Biochemist: This site on the putative Mycobacterium protein export protein SecD mixes nonpolar side chains with hydroxyls, carboxylates and exposed backbone. How does a helical minibinder cover the greasy parts while satisfying the polar ones?

The target sequence is: MSATAIARLTSAILLGALSCGCHTTQHPAAPTPSSATTSTTPSVAPAPRIAPLPVRPVEKSQPTSPDKCPAVDPVAPAPPANVLVTCDLARTTRYTLGPETTRLELTRVDAPKPLTSDFYQVILTMDPASATAWAAFTAAHPHAHIAFVRDDLVLEAPMIENQVTSGQIALTTQTAQAAAQLAQLAGRPA

The starting binder, 66 residues long, is: QKEEDRFLKKQALSNLKYKQRQMREWLRDLDDDDDDDKEFRKKRFKKMRKQIKEAFKKLFFKEQQQ

Folding the sequences together gives this model.
């Protein structure tokens, strides 16, 4: 096997006049990370913030049983850019989800509210920026099937029927127990 | 406030209608399945579809009792 290709053809004329005097401030206010801020008082806990809520497109769904659901690791969720195959909370549906399209900043997750004896509504309230982004998303994607995800589990996967401008998302699920679980996971502190 | 409640109710009705369509499609696909658990899942999905239909009717007609 040959061959070192030695190309000695050069005609390098390089101009490198750079860095003309930045009046850089190598000072002053070096931000001393004040070690004192960490030493004795834990930071005052602000009102609990809710962990941002991932949204993924549903690329496929199929009925399933609990023994056919992939294991999930709640402390190591799938990266946002990955495809995610997982089940809903009730382990009745297995989903193939595309990469995250957005994460919603929530300000409140209400306790489940009964709609009928079998069904409950859980209302998510978004911050203004997320509400604006969601309104634009729902206007641009009619009939898209999307899933709200926490800990690699599908909380609910509605189809977008109308633009959502209220700043609230209403999720509907069966049983009080599943609704309580949904609300707890959706409202997980950051 | 009344507009907000109306919007949330409309969303609940829409979600139930979508779930009803989904159950119908899955029951159709399940009929072609050879899995040993097929009859158990079919019975469960038929029950779920019935419950969804009843929930939709209750929510939709709740206003007629004024």

Structural biologist: It presents two helices. The first runs past target Ala170, Thr172 and Met159, and both reach target Phe119 and Pro63. The structures are computed, so every effect on binding is a prediction rather than a measurement.

Biochemist: What does W26T do in the first helix?

Structural biologist: Predicted binding is about the same, so the starting design remains the current lead. Binder Trp26 rests against target Pro63 and Thr93. Threonine keeps only Pro63, while binder Phe45 picks up target Thr92, which may offset the loss of the large ring.

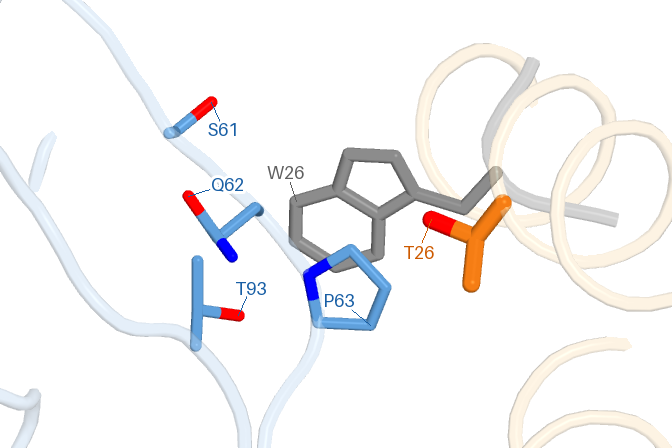
W26T near target Ser61, Gln62, Pro63 and Thr93, with the old side chain gray, the new one orange and target residues blue. Throughout, dashed lines are the polar contacts of just the one model drawn; some don't hold up in repeat predictions, and the text doesn't count them.

Biochemist: And A12K with R21W, on the same helix?

Structural biologist: That mutant is predicted to bind worse and is dropped. Binder Ala12 lies against target Leu115, and binder Arg21 forms a salt bridge with target Glu161. The mutant cannot be placed reliably, so its contacts are unknown. Crowding by lysine or loss of the charge pair could be responsible.

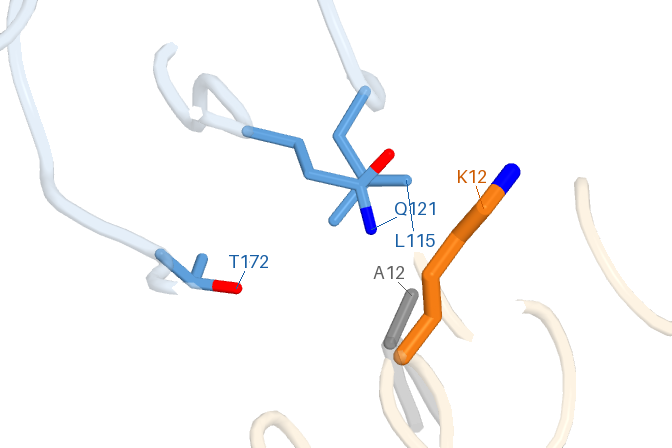
A12K with target Leu115, Gln121 and Thr172.

Biochemist: What about L16N?

Structural biologist: It too is predicted to bind worse, and leucine stays. Binder Leu16, midway along the first helix, meets the ring of target Phe119. No dependable arrangement emerges for the mutant, but a shorter, polar amide is plausibly a poor partner for that ring.

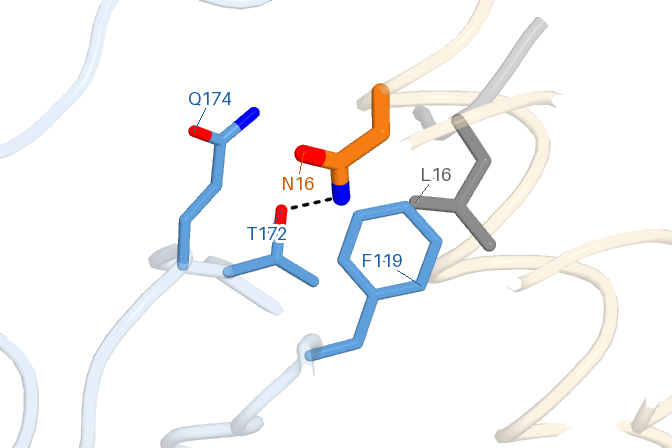
L16N with target Phe119, Thr172 and Gln174.

Biochemist: How does E4D fare, near the binder's N terminus?

Structural biologist: The prediction is essentially unchanged, and the replacement is not kept. Binder Glu4 hydrogen-bonds to target Gln168, whereas aspartate, one carbon shorter, finds no lasting partner. Other contacts shift, including a new salt bridge from binder Asp37 to target Lys68, so the lost bond seems either minor or compensated.

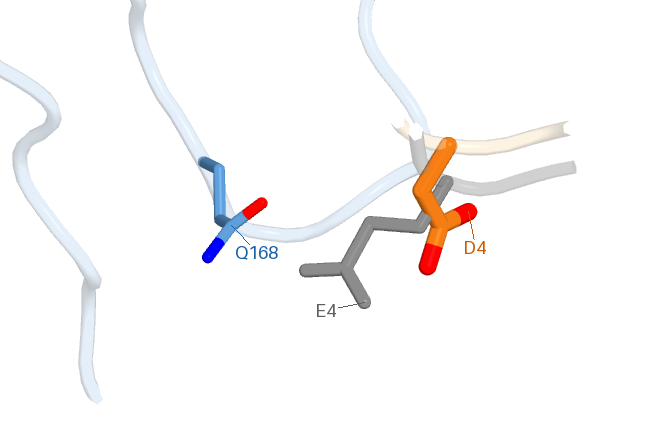
E4D with target Gln168.

Biochemist: Back at binder position 16, what does L16F do?

Structural biologist: This mutant is predicted to bind worse, so Leu16 stays again. One might expect ring stacking with target Phe119, but there is no trustworthy bound structure to inspect. Since both asparagine and phenylalanine fall short, I infer that leucine's size and shape matter alongside its hydrophobicity.

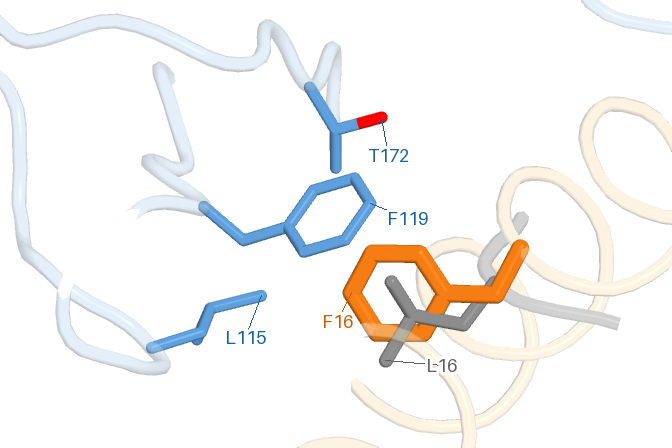
L16F with target Leu115, Phe119 and Thr172.

Biochemist: And A12V?

Structural biologist: It is predicted to bind better and becomes the current lead. Where alanine touches target Leu115, binder Val12 sits against target Gln121 and Thr172. Backbone-mediated hydrogen bonds from binder Leu8 to target Gln121 and from binder Asn15 to target Ala170 disappear, while Asn15 gains contact with target Pro158. Valine probably fills spare room without lysine's length or charge.

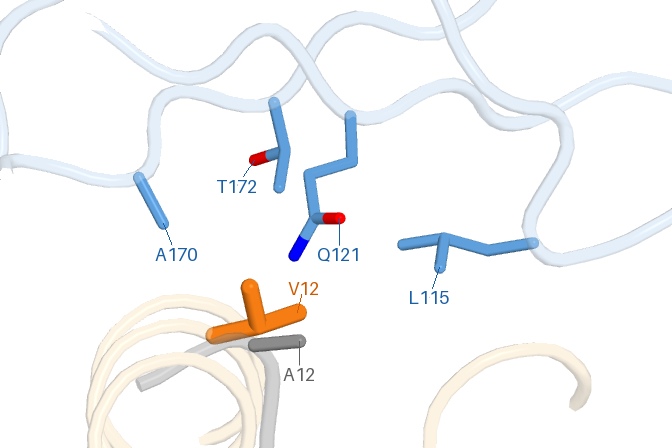
A12V with target Leu115, Gln121, Ala170 and Thr172.

Biochemist: Y18F removes a hydroxyl from the first helix. What follows?

Structural biologist: The mutant is predicted to bind better, and the replacement carries forward. Both rings lie against target His145 and Met159, and only tyrosine's hydrogen bond to His145 goes. A hydroxyl must shed water to enter an interface, and this bond may not repay that cost.

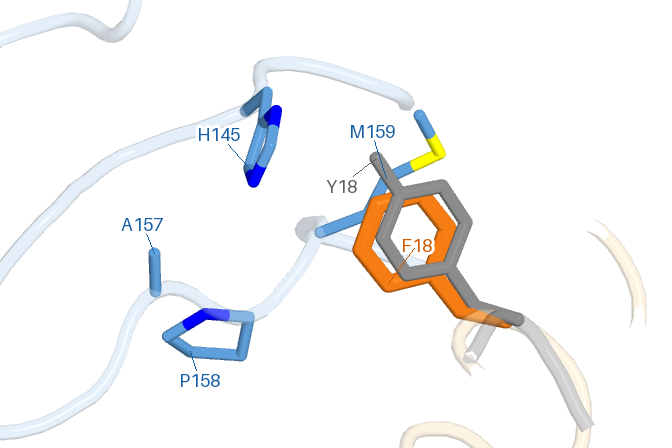
Y18F with target His145, Ala157, Pro158 and Met159.

Biochemist: What about R41M with R44H, in the second helix?

Structural biologist: Together they give a new current lead, predicted to bind better. Binder Arg41 touches target Thr64 but sits near the similarly charged target Lys68. Methionine removes that charge and covers target Pro63 as well as Thr64. Binder His44 stays against target Thr92, exchanging arginine's hydrogen bond to the target Thr64 backbone for one to Thr92. Elsewhere, binder Lys47 gains a salt bridge to target Asp118, and binder Asp35 loses its bridge to Lys68. Less repulsion and more nonpolar contact may help, but neither replacement can take the credit alone.

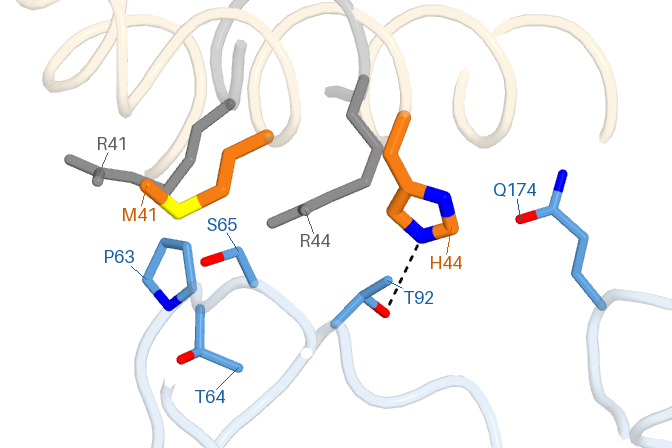
R44H and R41M with target Pro63, Thr64, Ser65, Thr92 and Gln174.

Biochemist: How do E4R, W26N and F40W do together?

Structural biologist: The combination is predicted to bind worse and is set aside. Binder Arg4 leans on target Gln168, which glutamate now only grazes. Binder Trp40 meets target Ser65, Pro66 and Thr92, just as phenylalanine does. Binder Trp26 spans target Ser61, Gln62, Pro63 and Thr93, and asparagine retains only Pro63. That lost coverage is a suspect, but threonine is tolerated there in the starting design, so the cause remains open.

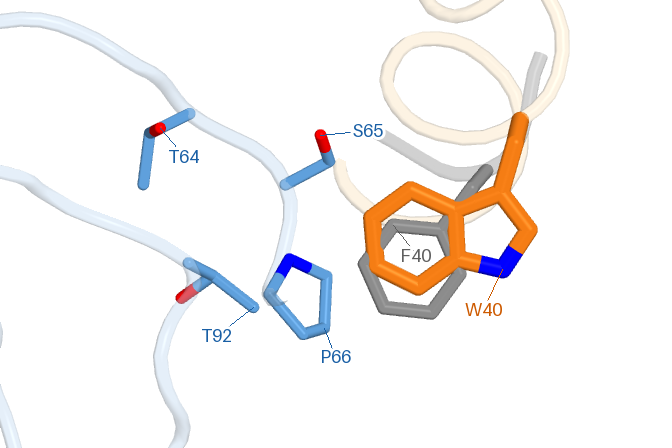
F40W with target Thr64, Ser65, Pro66 and Thr92.

Biochemist: And N15L, F18N and Q22E, along one face of the first helix?

Structural biologist: This mutant is predicted to bind far worse, and the current lead stands. Binder Asn15 hydrogen-bonds to target Glu156 and Thr172, binder Phe18 covers target His145 and Met159, and binder Gln22 just brushes target Ser61 and His145. The mutant has no convincing placement. Leucine's side chain cannot hydrogen-bond, asparagine lacks the ring, and glutamate adds a charge, so any of them could contribute.

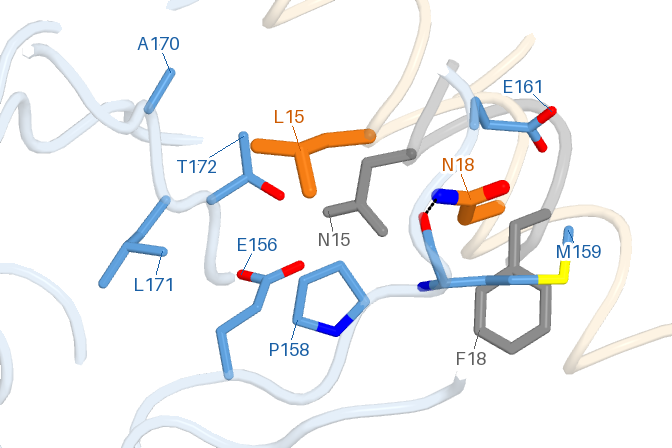
N15L and F18N with target residues including Glu156, Pro158, Met159 and Thr172.

Biochemist: What happens with F7E?

Structural biologist: It is predicted to bind about as well, so the current lead is unchanged. Binder Phe7, early in the first helix, has no consistent partner at this stage. Glutamate settles against target Val164, Thr165 and Ser166, bonding to the backbone and hydroxyls of the latter two, which suit a carboxylate. Meanwhile binder Asn15 trades its bonds to target Glu156 and Thr172 for one to the target Ala170 backbone, so gains and losses may cancel.

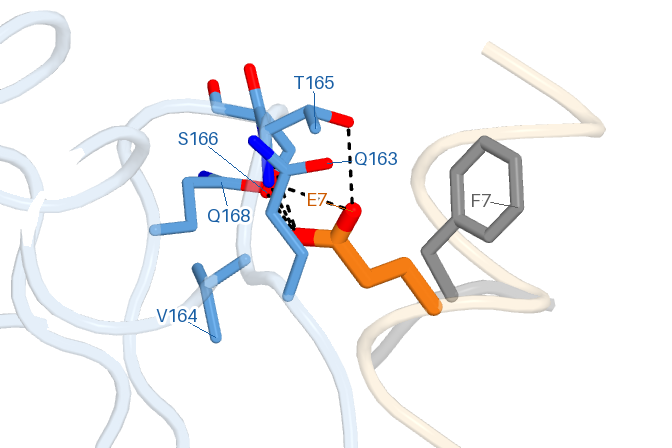
F7E with target Gln163, Val164, Thr165, Ser166 and Gln168.

Biochemist: Suppose F7E comes with D29M and F40W?

Structural biologist: Then the mutant is predicted to bind better, and all three enter the current lead. Binder Glu7 makes the same bonds to the target loop. Binder Met29 reaches target Pro63 from the first helix, where aspartate has no stable contact, and binder Trp40 keeps phenylalanine's partners. Binder Ala55 gains target Phe119, although binder Lys47 loses its salt bridge. Methionine against a proline ring is an appealing explanation, but no mutant isolates it.

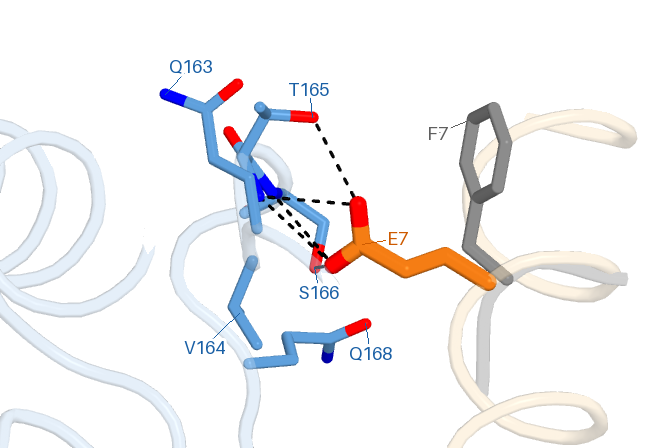
F7E beside target Gln163 through Ser166, and Gln168.

Biochemist: What does E63Y do, near the end of the second helix?

Structural biologist: It is predicted to bind better and is kept. Binder Glu63 has no regular target partner, and tyrosine only skims target Leu115. Farther away, binder Lys19 gains packing and a backbone hydrogen bond at target Thr172, while other first-helix contacts come and go. These contacts don't clearly explain the gain.

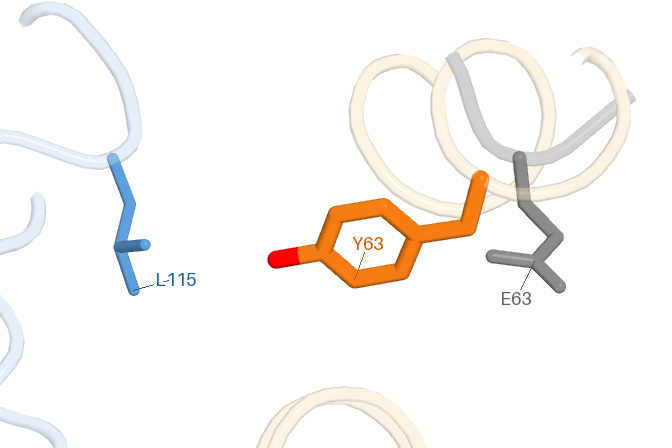
E63Y with target Leu115.

Biochemist: And E4R on its own?

Structural biologist: Predicted binding stays level, and glutamate remains. Binder Glu4 now touches target Ser166, and arginine adds contact with target Gln168. With aspartate also tolerated, this position seems fairly indifferent to length and charge.

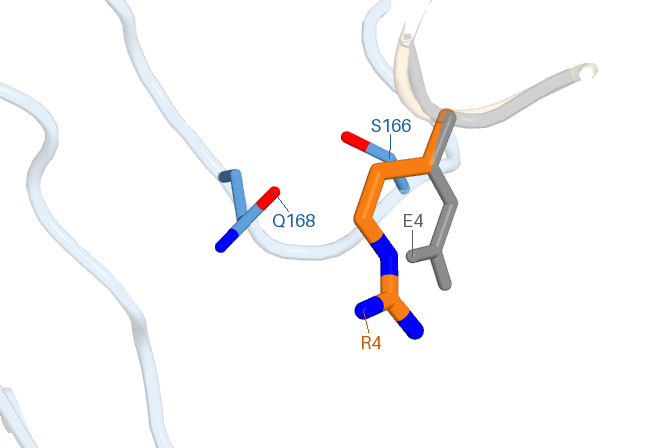
E4R with target Ser166 and Gln168.

Biochemist: How about S14N?

Structural biologist: It is predicted to bind neither better nor worse, so serine stays. Both side chains touch target Glu161 from the first helix, and asparagine adds a hydrogen bond to target Asn162. That bond may merely replace one to water. Binder Lys38 also approaches target Lys68, which could offset a small gain.

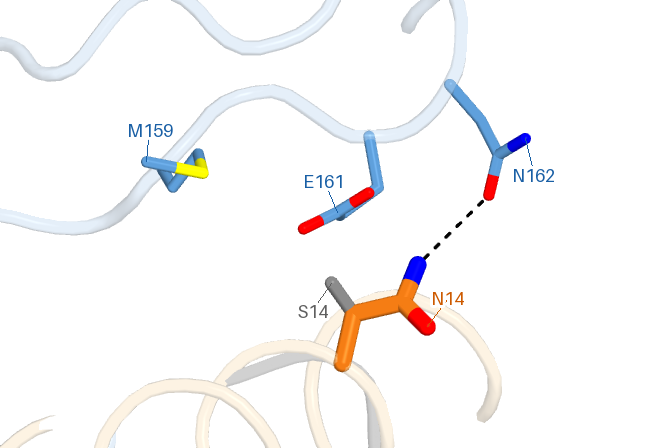
S14N with target Met159, Glu161 and Asn162.

Biochemist: And N15H?

Structural biologist: Predicted binding is again comparable, and asparagine is retained. Binder Asn15 bonds to the target Ala170 backbone. Histidine instead bonds to target Glu156 and the Thr172 backbone, and lies against target Pro158. However, binder Phe18 loses Pro158 and binder Lys19 loses Thr172, so histidine appears largely to take over its neighbours' contacts.

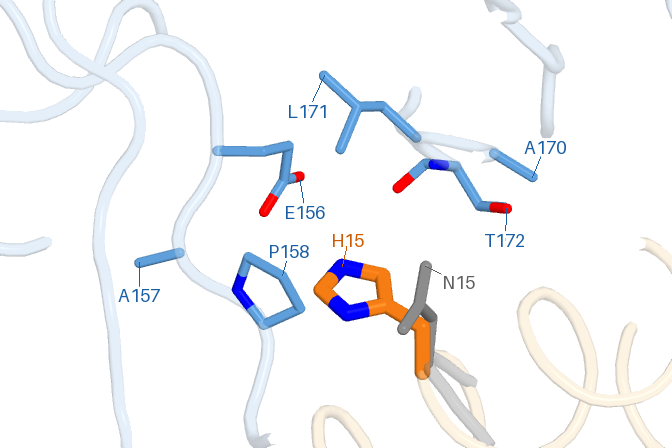
N15H with target residues including Glu156, Pro158, Ala170 and Thr172.

Biochemist: Which design comes out best overall?

Structural biologist: The one carrying F7E, A12V, Y18F, D29M, F40W, R41M, R44H and E63Y. It is predicted to bind far better than the start, with a confidently modelled interface.

Its sequence is: QKEEDRELKKQVLSNLKFKQRQMREWLRMLDDDDDDDKEWMKKHFKKMRKQIKEAFKKLFFKYQQQ

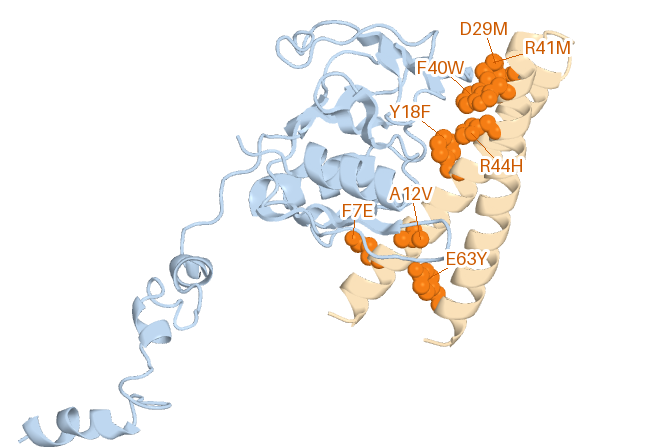
The whole final complex, with the target pale blue, the binder pale orange and side chains that differ from the start as orange spheres.

Biochemist: So what does this target want from a binder?

Structural biologist: The predictions favor well-fitted nonpolar side chains along the binder's first helix: compact Val12 by target Leu115, Leu16 against target Phe119, and Phe18 over target His145 and Met159. Polar residues accompany them, with binder Gln11, Asn15 and Lys19 bonding to the target backbone between Gln168 and Thr172, and Lys19 pairing with target Glu156. Binder Glu7 engages target Thr165 and Ser166, though alone it brings no predicted gain.

Around target Pro63 to Pro66 and Thr92, the favored design places binder Trp26, Met29, Trp40, Met41, His44 and Phe45, although Trp26 can give way to threonine and the retained replacements there are supported only in groups. Binder Ile52 and Ala55 add cover for target Phe119.

The predictions argue against asparagine or phenylalanine at binder position 16, against combining Lys12 with Trp21, and against combining Arg4, Asn26 and Trp40. Most strongly, they disfavor changing the polarity of binder positions 15 and 18 while adding charge at 22. Extra hydrogen bonds alone are an unreliable guide, so weigh each against the contacts it displaces.